# Fitting a minibinder to an SCP domain

The site on this SCP domain-containing protein, from the willistoni subgroup, mixes nonpolar valines, prolines and aromatic rings with histidines and acidic side chains. How can a 92-residue minibinder cover the greasy surface without stranding polar groups away from water? Every structure and binding verdict here comes from computation, not experiment.

Target sequence: MIPGVFASVEEDILNEHNRLRRLHRSPDLQLVPYVPDQVHSAANNITEEDKEPPYVRDFPLSVCKTLGDPVKCVQQWYDGVKDYDFDNPGFSDETKYFTALIWKASNHVAVLTKTNQISKNKYVFAFYHPLGNIDGKFKENVPRLNG

Starting binder: GFDFDFYSSEDLLRANRIVDEVYRRNARRLARMIEEGASDEELEEYLFRAVKEEARRQGIDLKVPDEMIALLVAFELSILILQVKRRMARRQ

This is the structural model for those sequences.
């Protein structure tokens, strides 16, 4: 077998974001290869505590715990589409990761993947820029599926 | 096309470390600038210039494009801008 070009796990996570964003006519994201130190520290703490934290609106960080393929985390974040009311746009705990993922105005994403050494739980983190989930901006930033 | 290998992962980590250091030293000043109505662009320019000055002071060649430094700066500011603006909204 001749080795082909292998995408990194971060590229695979980006590609799945952009596949889902295109379903909603949101522009593609570009990958940034780093996160701010405070995001990196939060990711380390979450991974070591081995527990998904509550979402904090003043520190928006998308988090997924999995034992499987990290790319599936993006599909898990997207699952909020089934609960999102496009006729009454806004924030909710059930849809927060979906709306952050689709957020039209976001143009870059920083991705981290980490593994807890004891449990082997994998943690996937996404930090978007510009930030999504801004009150009053959901209608224009979370387009319907198929448009 | 575009040549992504203009810099190493070590160069990027060094640049990120300087951005974080400069951000931490300036965070209270940046917060005051937000409270006083500075635009996102003014904040980004301020922090970008402070990063370049600190690298020069330390004698460090960052070895990454200015566009990458600007992205580092913008990401660092995102949370601060959000937190300060939400705090201002809660005060009224």

Each round edits the current lead, initially the starting binder.

## Round 1: Arg24Phe + Arg86Val

With Arg24Phe + Arg86Val, the binder is predicted to fall far behind the current lead. Arg24 in helix 1 and Arg86 in helix 3 form salt bridges with target Asp37 and Asp58, respectively. Nonpolar replacements cannot pair with these acids, a plausible cost, though the variant has no reliable pose.

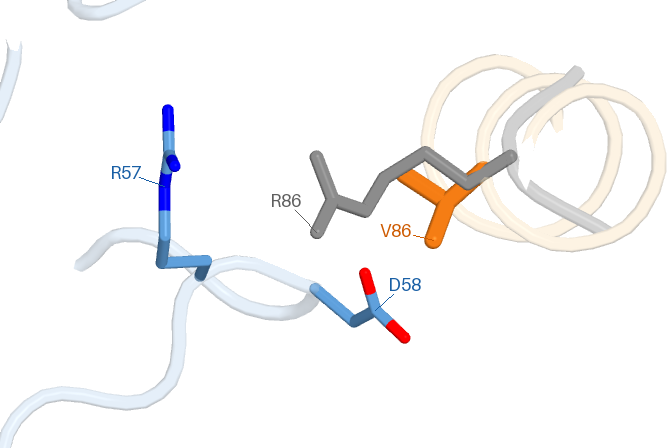
Arg86Val laid onto the earlier pose, with the old side chain gray, the new one orange, and target Arg57 and Asp58 blue. Throughout, dashed lines are the polar contacts of just the one model drawn; the discussion ignores those that don't recur across predictions.

## Round 2: Ser78Leu

Ser78Leu underperforms the current lead in the predictions. This helix 3 serine hydrogen-bonds to target His129 and rests against target Leu131. Leucine lacks the hydroxyl and may crowd the spot, but the variant cannot be placed confidently.

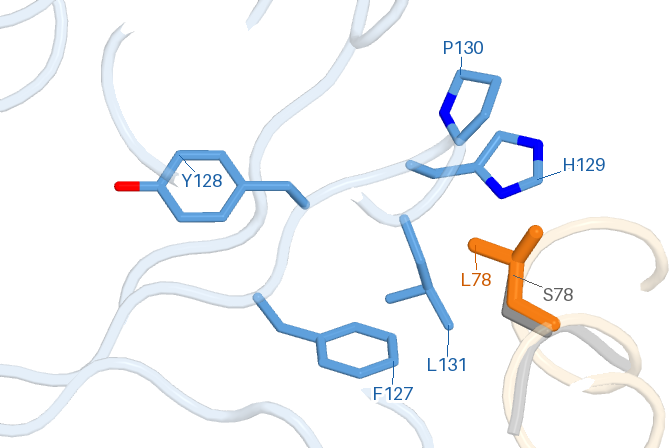
Ser78Leu laid onto the earlier pose, near target His129 and Leu131.

## Round 3: Leu72Met

The Leu72Met variant's predicted grip is far tighter, and it becomes the current lead. In helix 3, leucine only grazes target Tyr34, whereas methionine lies against it, probably because its longer, unbranched chain reaches the ring. Binder Phe2 gains a backbone hydrogen bond to target Gln30, and binder Phe4 now meets target Phe6 and Val32, while binder Leu12 and Ala74 lose packing.

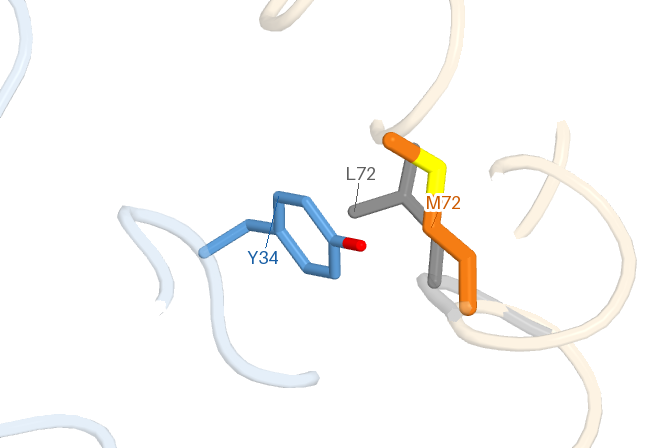
Leu72Met beside target Tyr34.

## Round 4: Ala74Tyr + Phe75Leu

As long as it carries Ala74Tyr + Phe75Leu, the binder is expected to trail the current lead badly. In helix 3, Ala74 skims target His129, while Phe75 spans target Val32, Tyr34, Pro36, Phe127 and His129. No dependable pose emerges; tyrosine may be too bulky, or leucine too short.

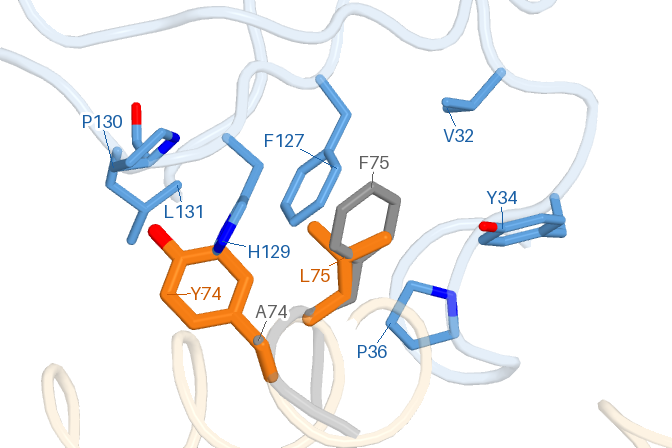
Ala74Tyr + Phe75Leu laid onto the earlier pose, near target Tyr34, Phe127 and His129.

## Round 5: Asn16Trp

Modelled with Asn16Trp, the binder greatly underperforms the current lead. The helix 1 asparagine touches target Tyr34 and hydrogen-bonds to the backbone of target Val35. Tryptophan instead meets target Phe59 and Pro60 in a different pose, suggesting that the original arrangement cannot accommodate it.

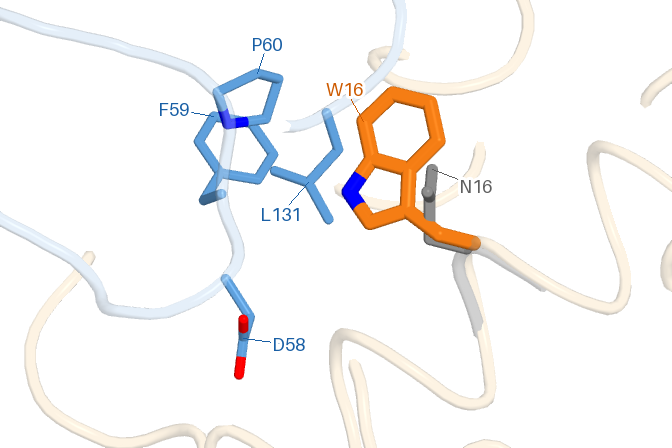
Asn16Trp near target Phe59 and Pro60, with the old binder laid onto the new pose.

## Round 6: Met72Lys

The Met72Lys variant's computed grip is far looser. Methionine's packing against target Tyr34 gives way to an uncertain pose. Lysine is also long and flexible, so its charge probably suits this spot poorly.

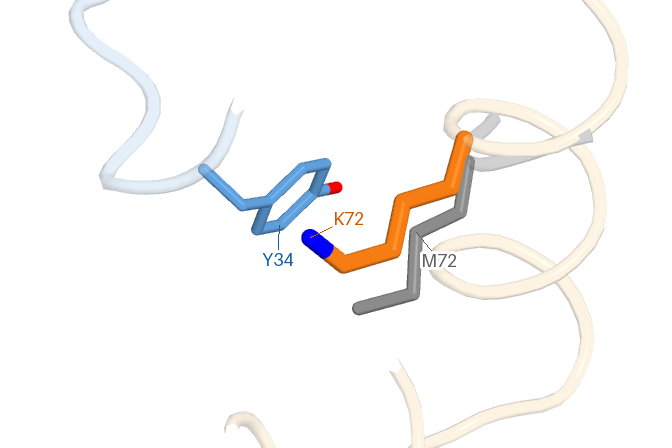
Met72Lys laid onto the earlier pose, beside target Tyr34.

## Round 7: Leu12Asp + Phe75Asn

With Leu12Asp + Phe75Asn, predicted binding drops far below the current lead's. The pose shifts, and in helix 1 Asp12 presses on target Pro33, which leucine only brushes. Binder Asn75 keeps target Tyr34 and hydrogen-bonds to target His129, but leaves target Val32, Pro36 and Phe127. The new bond apparently cannot offset the pair's costs.

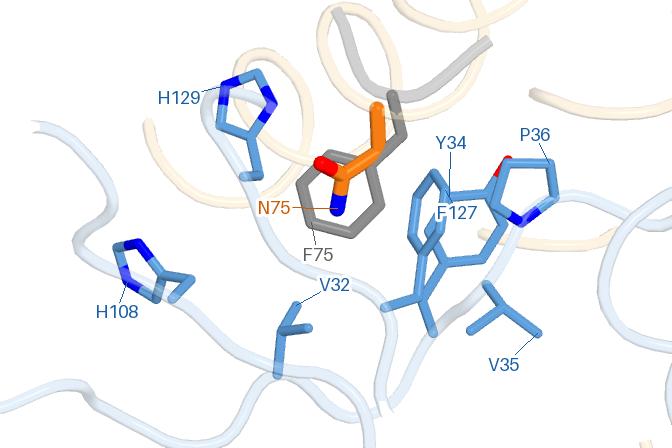
Phe75Asn among target Tyr34, Pro36, Phe127 and His129.

## Round 8: Leu12Phe + Leu71Ile

Leu12Phe + Leu71Ile is computed to perform far worse than the current lead. Phe12 turns a light touch on target Pro33 into packing and reaches target Val5. In helix 3, Ile71 keeps target His108, adding target Val32 and a backbone hydrogen bond to target Tyr34. However, binder Phe2 loses its hydrogen bond and binder Phe4 leaves target Val32 and Tyr34, which may outweigh those gains.

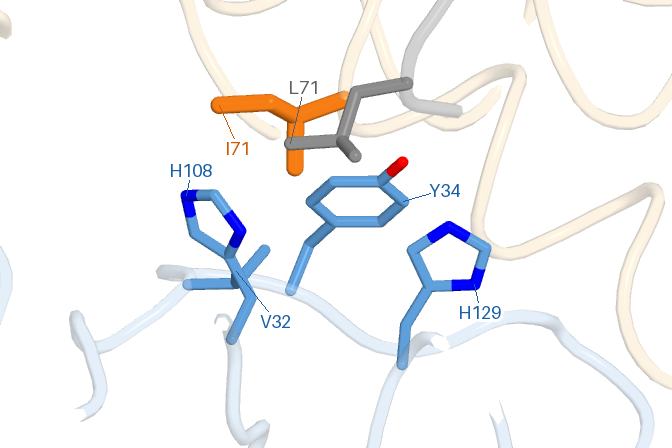
Leu71Ile near target Val32, Tyr34 and His108.

## Round 9: Phe4Leu + Phe75Asn

The Phe4Leu + Phe75Asn variant's modelled hold is much weaker. In the binder's opening loop, Phe4 covers target Phe6, Val32, Pro33 and Tyr34; leucine retains only Pro33. Binder Asn75 keeps just target His129, with a hydrogen bond. Both edits shrink nonpolar coverage, so either could be responsible.

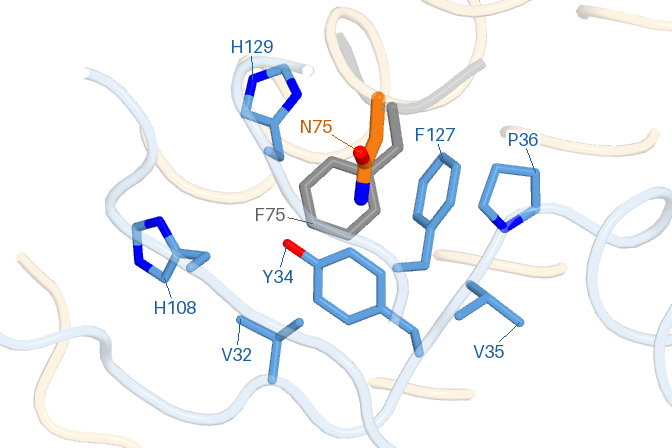
Phe75Asn near target Val32, Phe127 and His129.

## Round 10: Phe2Ile + Phe75Met

With Phe2Ile + Phe75Met, the binder is predicted to outbind the current lead, and both edits carry forward. Loop residue Ile2 preserves the backbone hydrogen bond to target Gln30. Met75 trades target Val32 for Val35 and keeps phenylalanine's other partners. A flexible nonpolar chain may follow this surface better, though neither edit is tested alone.

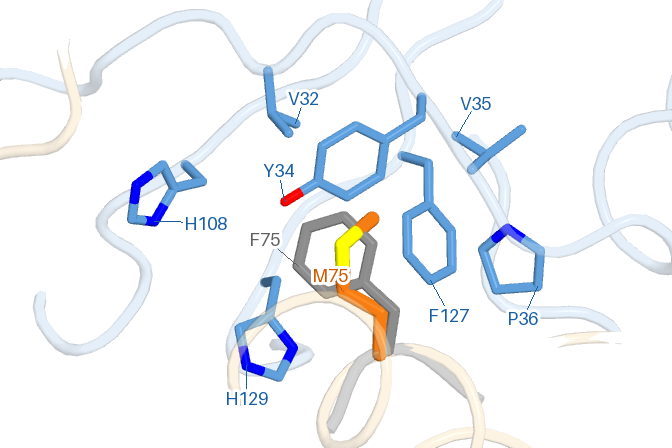
Phe75Met among target Tyr34, Val35, Pro36, Phe127 and His129.

## Round 11: Asp20Gly + Arg87Ala

Modelled with Asp20Gly + Arg87Ala, the binder performs like the current lead, which stays. In helix 1, Asp20 hydrogen-bonds to the backbone of target Asp37 but sits near its like charge. Glycine removes both bond and repulsion, perhaps an even trade, while binder Tyr23 gains target Gln38. Helix 3 position 87 makes no lasting contact either way.

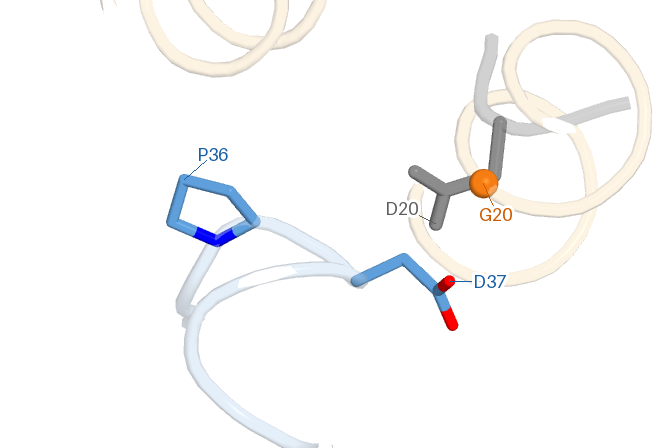
Asp20Gly beside target Pro36 and Asp37.

## Round 12: Met72Leu + Met75Phe

The Met72Leu + Met75Phe variant's predicted grip is far looser. Leu72 scarcely reaches target Tyr34, Phe75 exchanges target Tyr34 and Val35 for Val32, and binder Ile79 leaves target Pro36. Poorer coverage of the tyrosine by helix 3 is a likely cause, even though binder Leu12 now touches it.

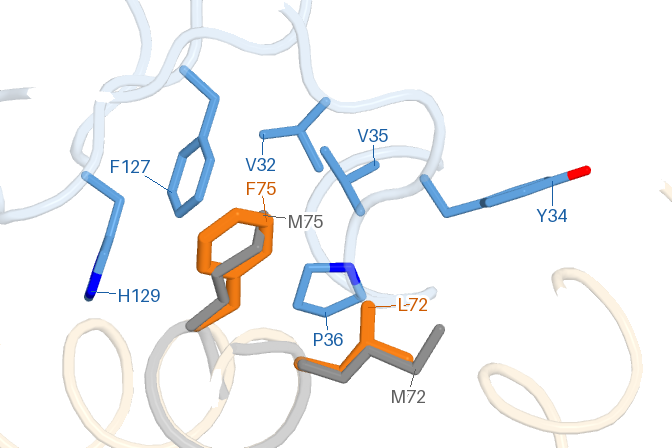
Met72Leu + Met75Phe near target Tyr34, Val35 and Pro36.

## Round 13: Glu76Asp + Ser78Phe

As long as Glu76Asp + Ser78Phe is included, the binder is expected to lag far behind the current lead. The original helix 3 residues rest on target Pro36 and Leu131, respectively, and the variant has no trustworthy pose. Crowding at position 78 would fit the earlier leucine result, but the shorter acid may contribute.

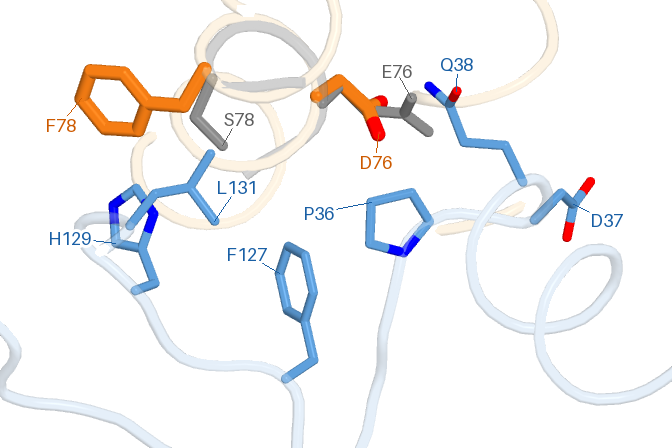
Glu76Asp + Ser78Phe laid onto the earlier pose, near target Pro36, His129 and Leu131.

## Round 14: Phe6Lys + Ser9Arg

Phe6Lys + Ser9Arg outperforms the current lead in the predictions and replaces it. Binder loop position 6 has no stable contact before or after. In helix 1, Arg9 just brushes target Val5, where serine has no steady partner. These contacts do not explain the gain.

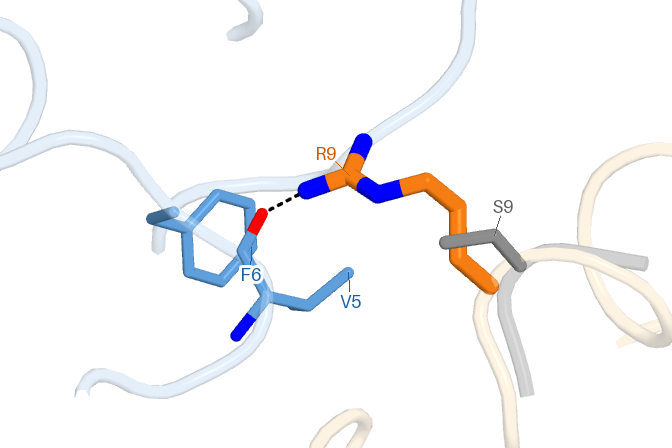
Ser9Arg near target Val5 and Phe6.

## Round 15: Asp20Gly + Arg25Ala

The Asp20Gly + Arg25Ala variant's computed grip is looser. Glycine gives up the hydrogen bond and the packing on target Pro36 and Asp37, while helix 1 position 25 has no steady contact in either form. Binder Tyr23 again gains target Gln38, but binder Met68, Leu71 and Met75 lose some packing. Those wider losses may explain the difference from round 11.

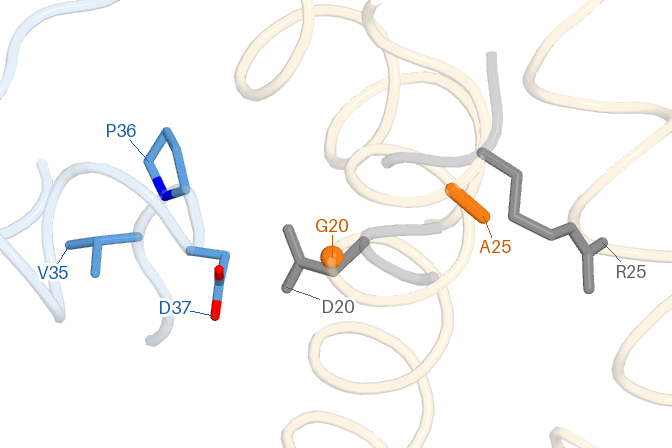
Asp20Gly + Arg25Ala with target Val35, Pro36 and Asp37.

## Round 16: Met75Lys + Ile79Thr

With Met75Lys + Ile79Thr, the binder is predicted to fall far short of the current lead. Lys75 loses target Val32, Val35 and Pro36, and Thr79, a helical turn along, loses target Pro36 and Phe127. Charged and smaller polar side chains probably cover this greasy patch poorly.

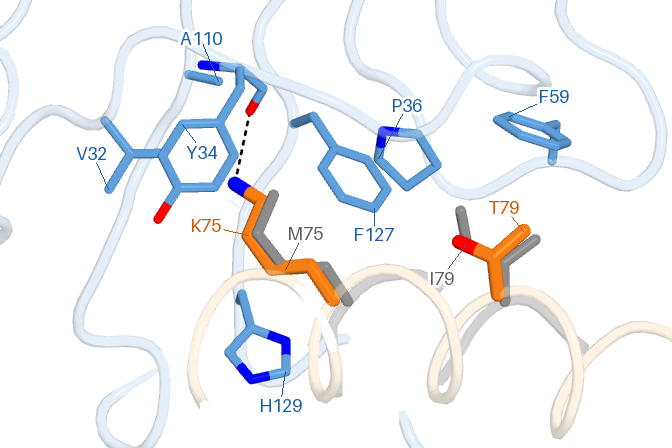
Met75Lys + Ile79Thr near target Pro36, Phe59 and Phe127.

## Round 17: Arg9His + Glu76Asn

Modelled with Arg9His + Glu76Asn, the binder roughly matches the current lead, which is retained. His9 loses arginine's faint touch on target Val5. Asn76 stays against target Pro36 but drops the hydrogen bond to target Gln38, suggesting that neither lost contact is essential.

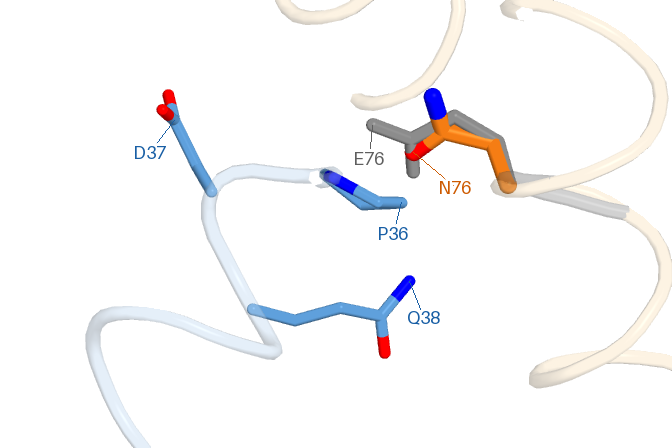
Glu76Asn beside target Pro36 and Gln38.

## The design with Phe2Ile + Phe6Lys + Ser9Arg + Leu72Met + Phe75Met

The round 14 design is the overall best, with predicted binding far better than the start's.

Final binder: GIDFDKYSREDLLRANRIVDEVYRRNARRLARMIEEGASDEELEEYLFRAVKEEARRQGIDLKVPDEMIALMVAMELSILILQVKRRMARRQ

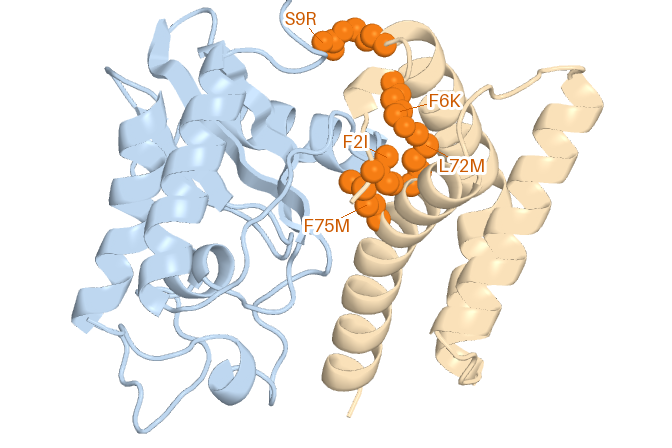
The final complex, with the target pale blue, the binder pale orange, and side chains that differ from the start as orange spheres.

## What this target wants

The predictions favor a nonpolar face on binder helix 3. Met72 against target Tyr34 has the clearest support, beating both leucine and lysine in single edits. Binder Met75 and Ile79 cover the patch around target Pro36 and Phe127, flanked by binder Met68, Leu71 and Leu82. Flexible, nonpolar methionine appears to suit position 75, although all evidence there comes from paired edits.

Around this core, the favored design keeps aromatic Phe4 over target Val32, Pro33 and Tyr34, a compact Asn16 bonded to the target backbone, and positive Arg24 paired with target Asp37. Binder position 76 seems to tolerate asparagine, while removing Asp20 gives mixed results.

The predictions argue against bulky residues at binder positions 16 and 78, against lysine at 72 and, less directly, against polar or charged replacements at 75 and 79. They favor side chains that reach the target's nonpolar surface while preserving the contacts around it.